Client: The target is a nitroreductase family deazaflavin-dependent oxidoreductase from a Chloroflexota bacterium. Its sequence is: MTPPRPVLRVLWSLHRVLRRATGGHIGTRRAHGDRLGTLFLHTVGRKSGQPRANGLFYLVDGSDLVVVASNAGAETEPAWWLNLRDRPEAEVEIGGERQPVRARAANAGEAARLWPRLDAGNPEFIAYRAKARRPITVVILERRRPLPVDI

The starting design, an 81-residue minibinder, is: MSRRRLARRLAELTALVRLGRARAARRRGDSFTLADLIRLGADDDDDDDANENAVYFYETLKELGVPLTKEEEKTFSRFIA

The two are predicted to dock like this:
């Protein structure tokens, strides 16, 4: 017996409340090697000035975080990437911990090196590139230390 | 039991129930899909809520070690895009 839709809505709401009460630790997975994790990328909307958040797969490359501006293969770039081109300073949230990053597009050498790792973690990226009639951007999120405490 | 452990246990149970419902609906040929379930609890046109729901649903299933079908992986990937 499948629960009715109102019961499922309550379960989603309860899950959301519990997640927020625990500081966002539930249900997020850190990347390990070539296994993708998930993060929330916090940007500022380029037109509205309002905060935006996007859950994305990511990979770790040295000290950098790597995400893909795939928009699931749509012809338009995702809004979060357009926001970052306007204002590249942002925050990521991993396991409930927010840290500052600065975004940039991967150069050709970086993209060539990273695509095999990204595709291994999520083969759908191959299909997205085939569907999109644009180059899909690999985005490097350079980790920034929070404000220094060494005064 | 700590508050974080309780919340994790409830999230795990909720994710299993949701996946079971989606799979049962698919077996019946029901019009209610996994994508519809991910959108449930979001306002009808709030893609940010659906993205958030998909991330936590997917990661909970992966943490539990639940094998997903290729079609399920495609569905989650569309929302976490």
């Amino acid at each position: 017996m499948t629960p009715p839709r109102p019961v499922l809505r309550v379960l989603w709401s309860l899950h959301r409340v519990l997640r927020r009460a625990t500081g966002g630790h539930i249900g997020t997975r850190r990347a390990h090697g070539d296994r993708l994790g998930t993060l929330f990328l916090h940007t500022v909307g380029r037109k509205s000035g309002q905060p935006r958040a996007n859950g994305l797969f990511y990979l770790v490359d040295g000290s950098d975080l790597v995400v893909v501006a795939s928009n699931a293969g749509a012809e338009t770039e995702p809004a979060w990437w357009l926001n970052l081109r306007d204002r590249p300073e942002a925050e990521v949230e991993i396991g409930g911990e927010r840290q500052p990053v600065r975004a940039r597009a991967a150069n050709a050498g970086e993209a060539a090196r990273l695509w095999p790792r990204l595709d291994a973690g999520n083969p759908e990226f191959i299909a997205y590139r085939a569907k999109a009639r644009r180059p899909i951007t690999v985005v490097i999120l350079e980790r920034r230390r929070p404000l220094p405490v060494d005064i | 039991m700590s508050r974080r452990r309780l919340a994790r246990r409830l999230a795990e149970l909720t994710a299993l129930v949701r996946l079971g419902r989606a799979r049962a609906a698919r077996r019946r040929g029901d019009s209610f899909t996994l994508a519809d379930l991910i959108r449930l609890g979001a306002d009808d046109d709030d893609d940010d809520d659906a993205n958030e729901n998909a991330v936590y649903f997917y990661e909970t299933l992966k943490e539990l070690g639940v094998p997903l079908t290729k079609e399920e992986e495609k569905t989650f990937s569309r929302f976490i895009a």

What is the site like?

Consultant: A target helix presents hydrophobic L8, L11, W12 and L18 among several arginines, while strands contribute F40, G55 and F57. The structures, and every verdict on whether binding strengthens, weakens or holds, come from computation rather than measurement. Each variant is compared with the parent, the best design so far.

Client: What does R28K/L40Y do? Binder R28 grazes target T2, and L40, in helix 2, rests against target R9.

Consultant: It ranks about level, so the parent stays. K28 has no lasting contact, and Y40 shifts to target R5 and L8, apparently an even trade.

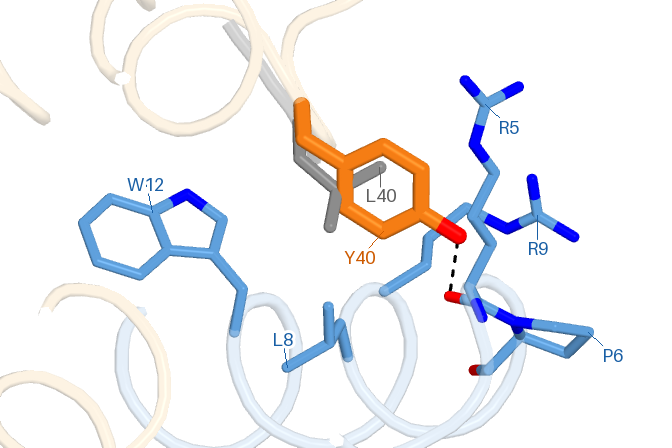
L40Y, with the old side chain gray, the new orange, and nearby target residues, including R5, L8 and R9, blue. Throughout, dashed lines are the polar contacts of just the one model drawn; the discussion ignores those that don't recur across predictions.

Client: And I38Y/G41S, in helix 2? Both original residues skim target W12, and G41 also brushes target R16.

Consultant: That ranks lower and is dropped. Y38 finds no steady partner, and S41 only grazes target R9. The added bulk may fit poorly, though neither substitution can be singled out.

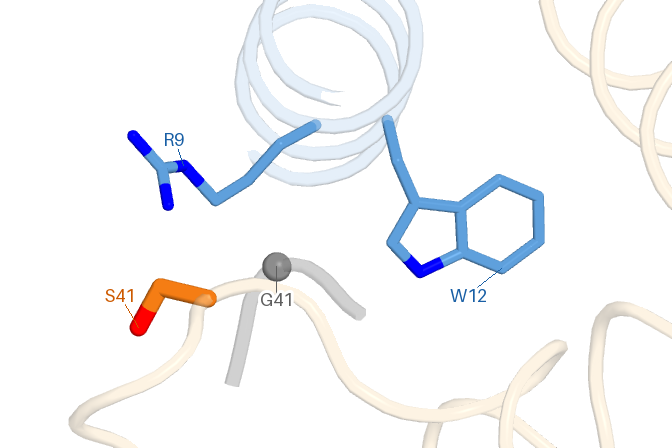
G41S beside target R9 and W12.

Client: What about R3E/S77Y? Binder R3 has no stable contact, while S77, in helix 4, hydrogen-bonds to target N122 and Y128.

Consultant: The pair is predicted to be tolerated but is not kept. E3 remains unengaged. Y77 loses the hydrogen bonds and lies against target F57, N122 and E124, so ring packing may compensate.

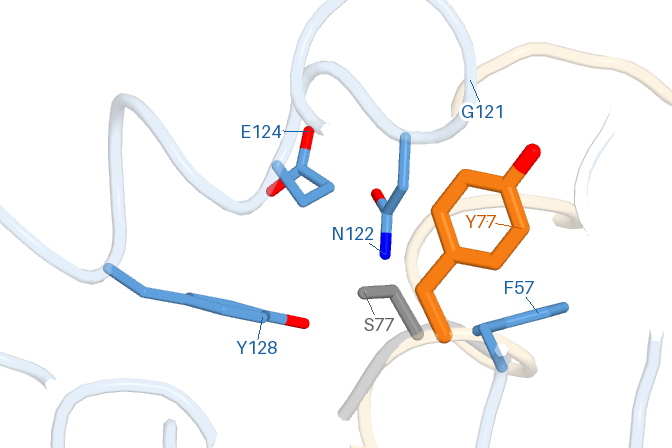
S77Y among target F57, N122, E124 and Y128.

Client: How does T14V/A81S fare? T14, in helix 1, lightly touches target L11, and terminal A81 meets target A72.

Consultant: It ranks higher and becomes the parent. V14 sits more fully against target L11, while S81 keeps the A72 contact. Replacing threonine's hydroxyl with a methyl plausibly suits the leucine, but the credit belongs to the pair.

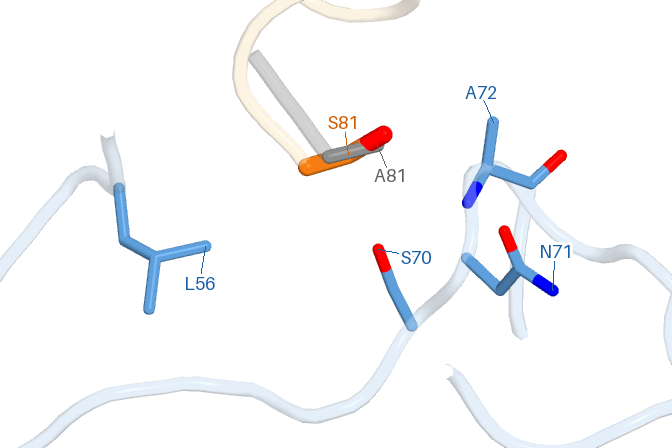
A81S near target S70, N71 and A72.

Client: And R18L/R21L, in helix 1? In this parent, R18 brushes target W12 and R21 leans on target P3.

Consultant: This is predicted to boost binding and is carried forward. Binder L18 nestles against target L11 and W12, and L21 retains the P3 contact. Leucines probably suit this nonpolar patch better than arginines, whose charges are costly to bury. Elsewhere, helix 1 gains contacts with target M1, A21 and I26.

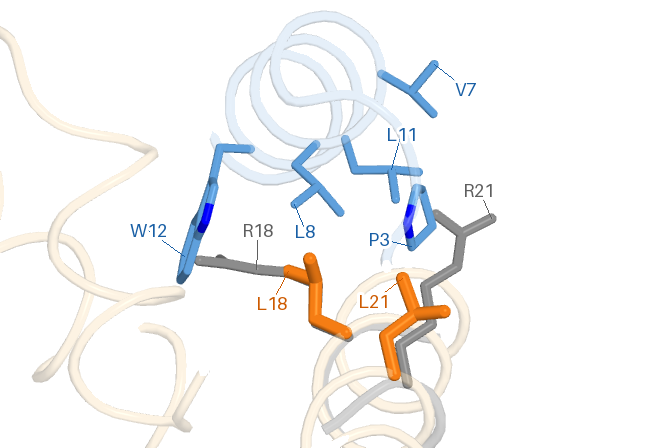
R18L/R21L facing target P3, L8, L11 and W12.

Client: What happens with A42L/E59A? Loop residue A42 grazes target R9. E59, in helix 3, forms a salt bridge with target R29 and a hydrogen bond with T38.

Consultant: The ranking hardly moves, and the parent stands. L42 skims target S13 and R16, while A59 gives up both polar bonds and sits against target G27 and T28. Those bonds may be dispensable, or offset by gains such as binder Y56 hydrogen-bonding to target R19.

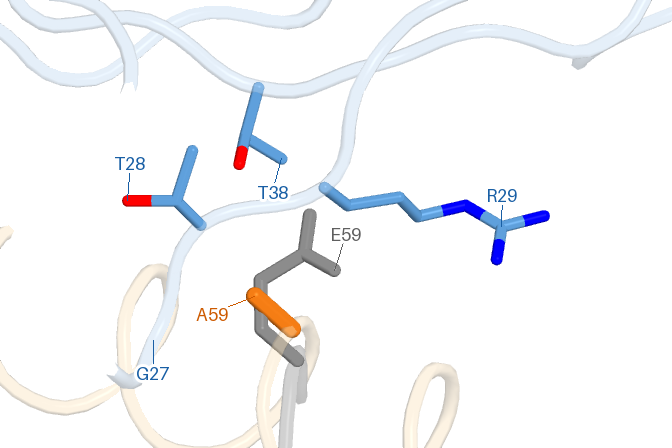
E59A beside target G27, T28, R29 and T38.

Client: And S31P/L40E? Loop residue S31 has no steady partner, and L40 lies along target R5, L8 and R9.

Consultant: It is equivalent by the score and not adopted. P31 stays unengaged, while E40 forms salt bridges with both arginines. Exposed ion pairs may only just repay the cost of displacing water.

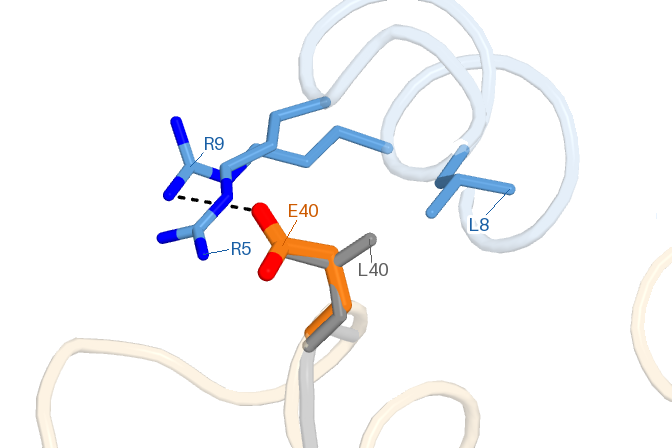
L40E with target R5, L8 and R9.

Client: What of L21R/N51Y? Binder L21 contacts target P3, and N51, in helix 3, hydrogen-bonds to the backbone of target G55.

Consultant: It ranks far lower and is discarded. R21 scarcely reaches P3, and Y51 loses the hydrogen bond, merely brushing target N54 and G55. A bulky ring probably cannot mimic the small amide, though restoring the arginine may also cost something.

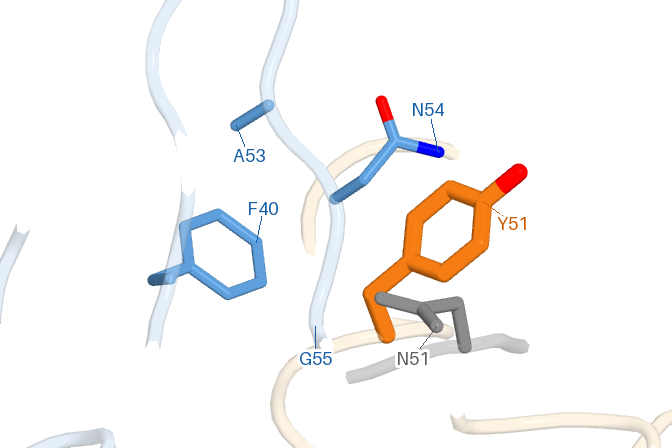
N51Y near target F40, N54 and G55.

Client: How about A7M/E63Q? A7, in helix 1, meets target A21, and E63, in helix 3, grazes target R29.

Consultant: Together they are predicted to be tolerated, leaving the parent unchanged. M7 keeps the same partner, and Q63 only skims the target loop from H25 to G27. Neither seems to add useful packing.

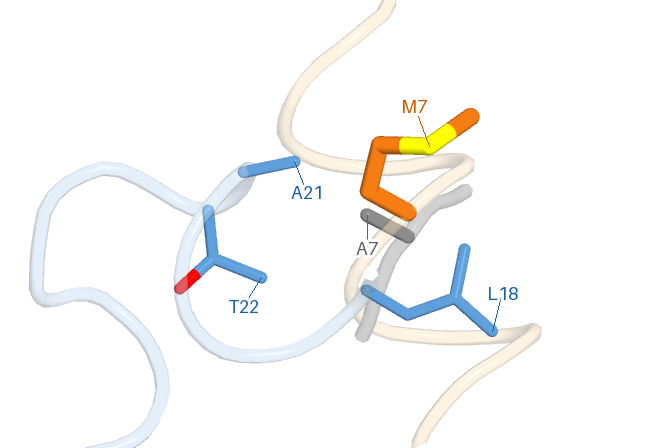
A7M beside target L18, A21 and T22.

Client: And L40D/G41W/E52D? Binder L40 contacts target R5, L8 and R9, and G41 brushes W12 and R16. Binder E52, in helix 3, pairs with target R19 and rests on F40.

Consultant: This is predicted to diminish binding and is set aside. W41 settles against target W12, but D40 only grazes R5, and D52 loses the salt bridge and most contact with F40. Aspartate may be too short at these positions, or the tryptophan may displace its neighbors.

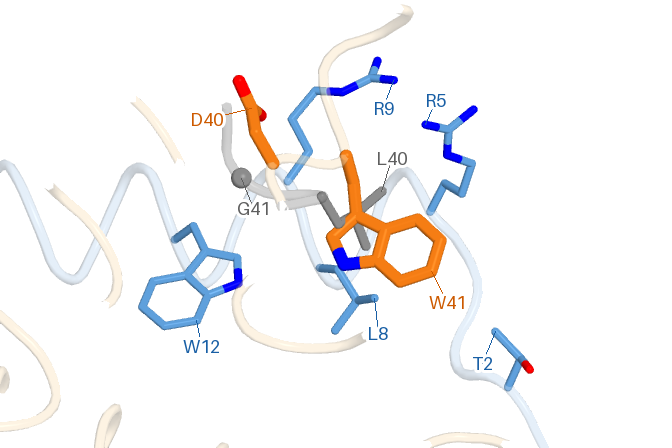
L40D/G41W with target R5, L8, R9 and W12.

Client: What about N51Q/R78Y/I80W? Binder N51 bonds to target G55's backbone. Near the binder's end, R78 contacts target A72 and Y128, and I80 meets target L56 and F57.

Consultant: It is far inferior by the score, so the parent remains. Y78 preserves its contacts and binder W80 reaches additional residues, but Q51 switches its hydrogen bond to target N54. The extra methylene may misplace the amide, although the aromatic substitutions could share the blame.

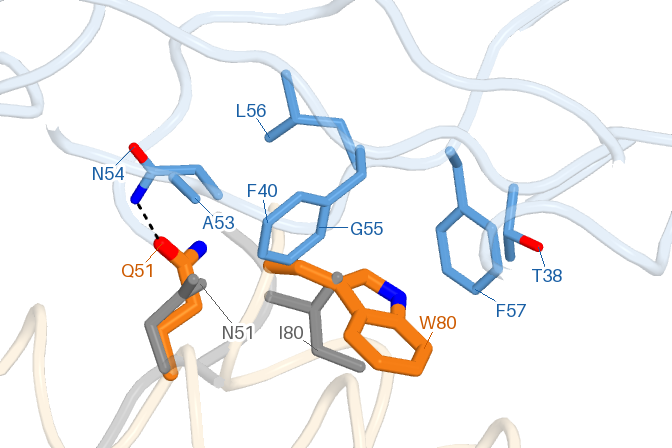
N51Q/I80W around target N54, G55, L56 and F57.

Client: And R28T/N51D? R28, in helix 1, touches target M1, and N51 has its bond to target G55.

Consultant: The pair is predicted to be severely damaging and is rejected. Binder T28 hardly reaches M1, and D51 loses the backbone bond. Aspartate matches asparagine in size but lacks its hydrogen-bond donor. Losing that bond is the common thread with tyrosine and glutamine, and the likely cause, though position 51 never changes alone.

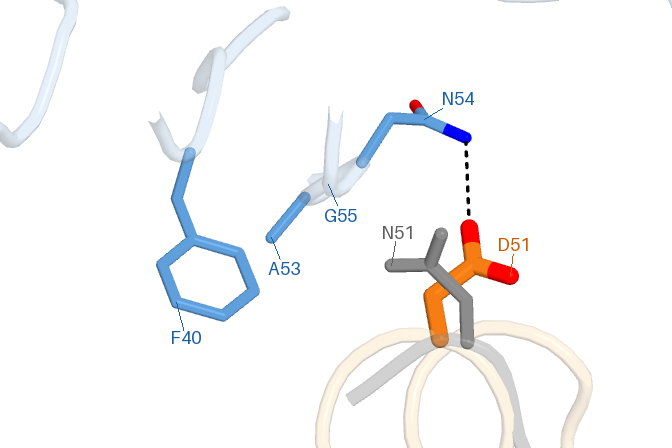
N51D near target F40, A53, N54 and G55.

Client: How does A25Q/E52Y do? A25, in helix 1, skims target T2, while E52 engages target R19 and F40.

Consultant: It ranks lower and is not retained. Q25 rests against T2 and Y52 against F40, but the R19 salt bridge disappears, as does the one from binder E59 to target R29. Their combined loss may matter.

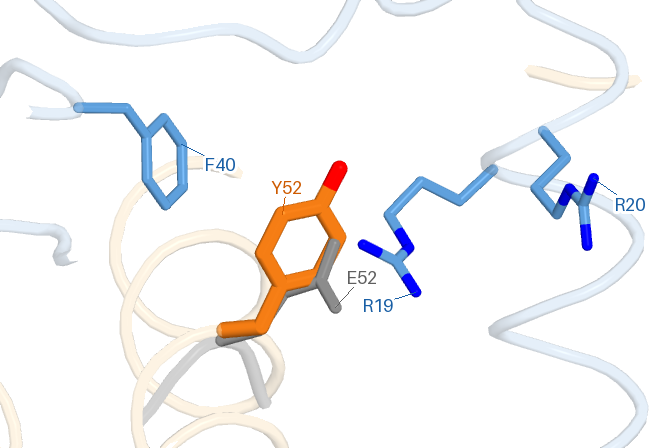
E52Y with target R19, R20 and F40.

Client: What about E52R/S81A? Binder E52 has those same partners, and S81 lies against target N71 and A72.

Consultant: It ties with the parent, which stays. Binder R52 keeps the F40 contact without the salt bridge, and A81 moves to target F57, F125 and Y128. The bridge therefore looks nonessential. A long, flexible side chain at 52 may matter more than charge, unless A81 is compensating.

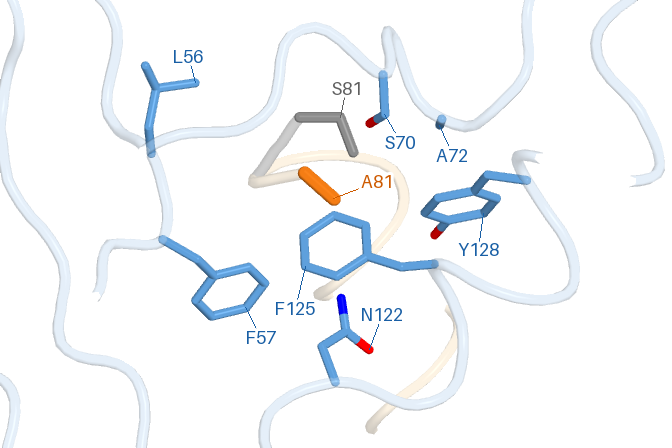
S81A among target F57, A72, F125 and Y128.

Client: And A11V/D48E? A11, in helix 1, touches target L18, and D48, in helix 3, pairs with target R52.

Consultant: The predicted effect is neutral, so neither is kept. V11 additionally reaches target H15, R19 and I26, and E48 preserves the salt bridge. The contacts do not explain why the extra packing brings no gain.

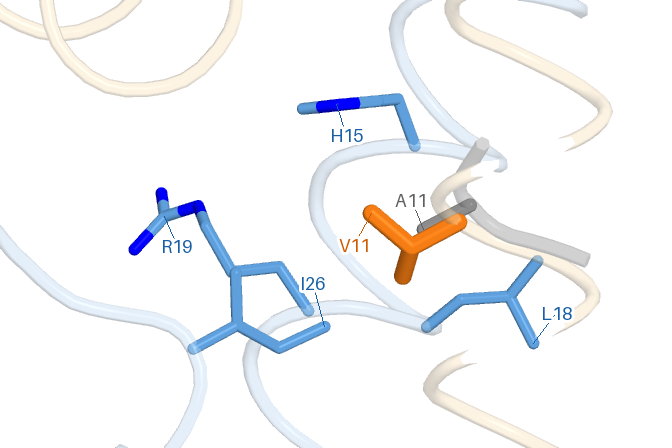
A11V facing target H15, L18, R19 and I26.

Client: What does L40E/D48E/D49E do? Binder L40 lies along target R5, L8 and R9, D48 pairs with target R52, and neighboring D49 has no steady contact in this parent.

Consultant: It is predicted to be advantageous and becomes the parent. E40, E48 and E49 form salt bridges with target R5, R52 and R16 respectively, and binder D43 gains one with target R9. Since L40E and D48E each appear in neutral variants, the longer reach of E49 is a plausible cause, but the three may act together.

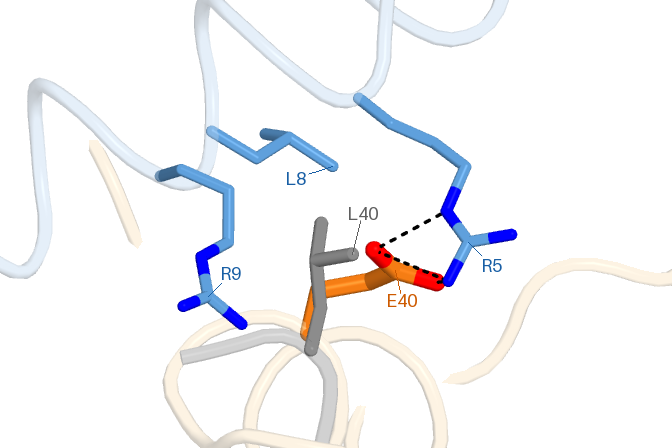
L40E beside target R5, L8 and R9.

Client: Which design is best overall?

Consultant: The one carrying T14V/R18L/R21L/L40E/D48E/D49E/A81S, which ranks far higher than the start and has a confidently predicted interface. Its sequence is: MSRRRLARRLAELVALVLLGLARAARRRGDSFTLADLIREGADDDDDEEANENAVYFYETLKELGVPLTKEEEKTFSRFIS

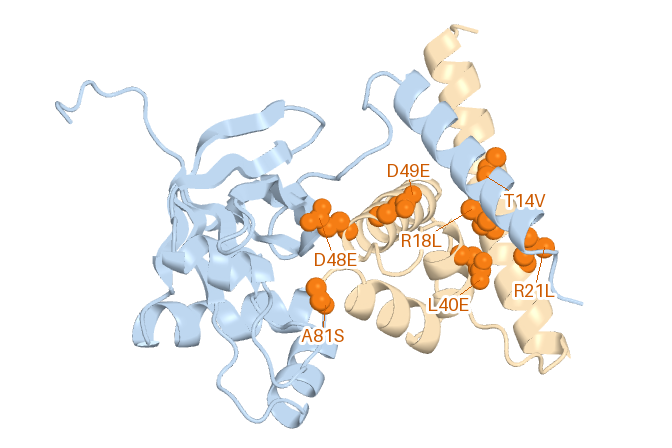
The whole final complex, with the target pale blue, the binder pale orange and side chains that differ from the start as orange spheres.

Client: So what does this target want from a binder?

Consultant: The predictions favor nonpolar side chains at binder positions 14, 18 and 21, against target P3, L11 and W12, and glutamates at 40, 48 and 49, reaching target arginines. Above all, they favor keeping binder N51 bonded to the backbone of target G55. Binder V55 and Y56 on target F40, and N53 and F57 on target W12, also form the interface, though no variant tests them.

Binder positions 7, 11, 59 and 77 appear more forgiving, and 52 seems to accept long, flexible residues of either charge. The predictions argue against replacing N51 and, more tentatively, against aspartate at 40, aspartate or tyrosine at 52, and added bulk at 38 and 41.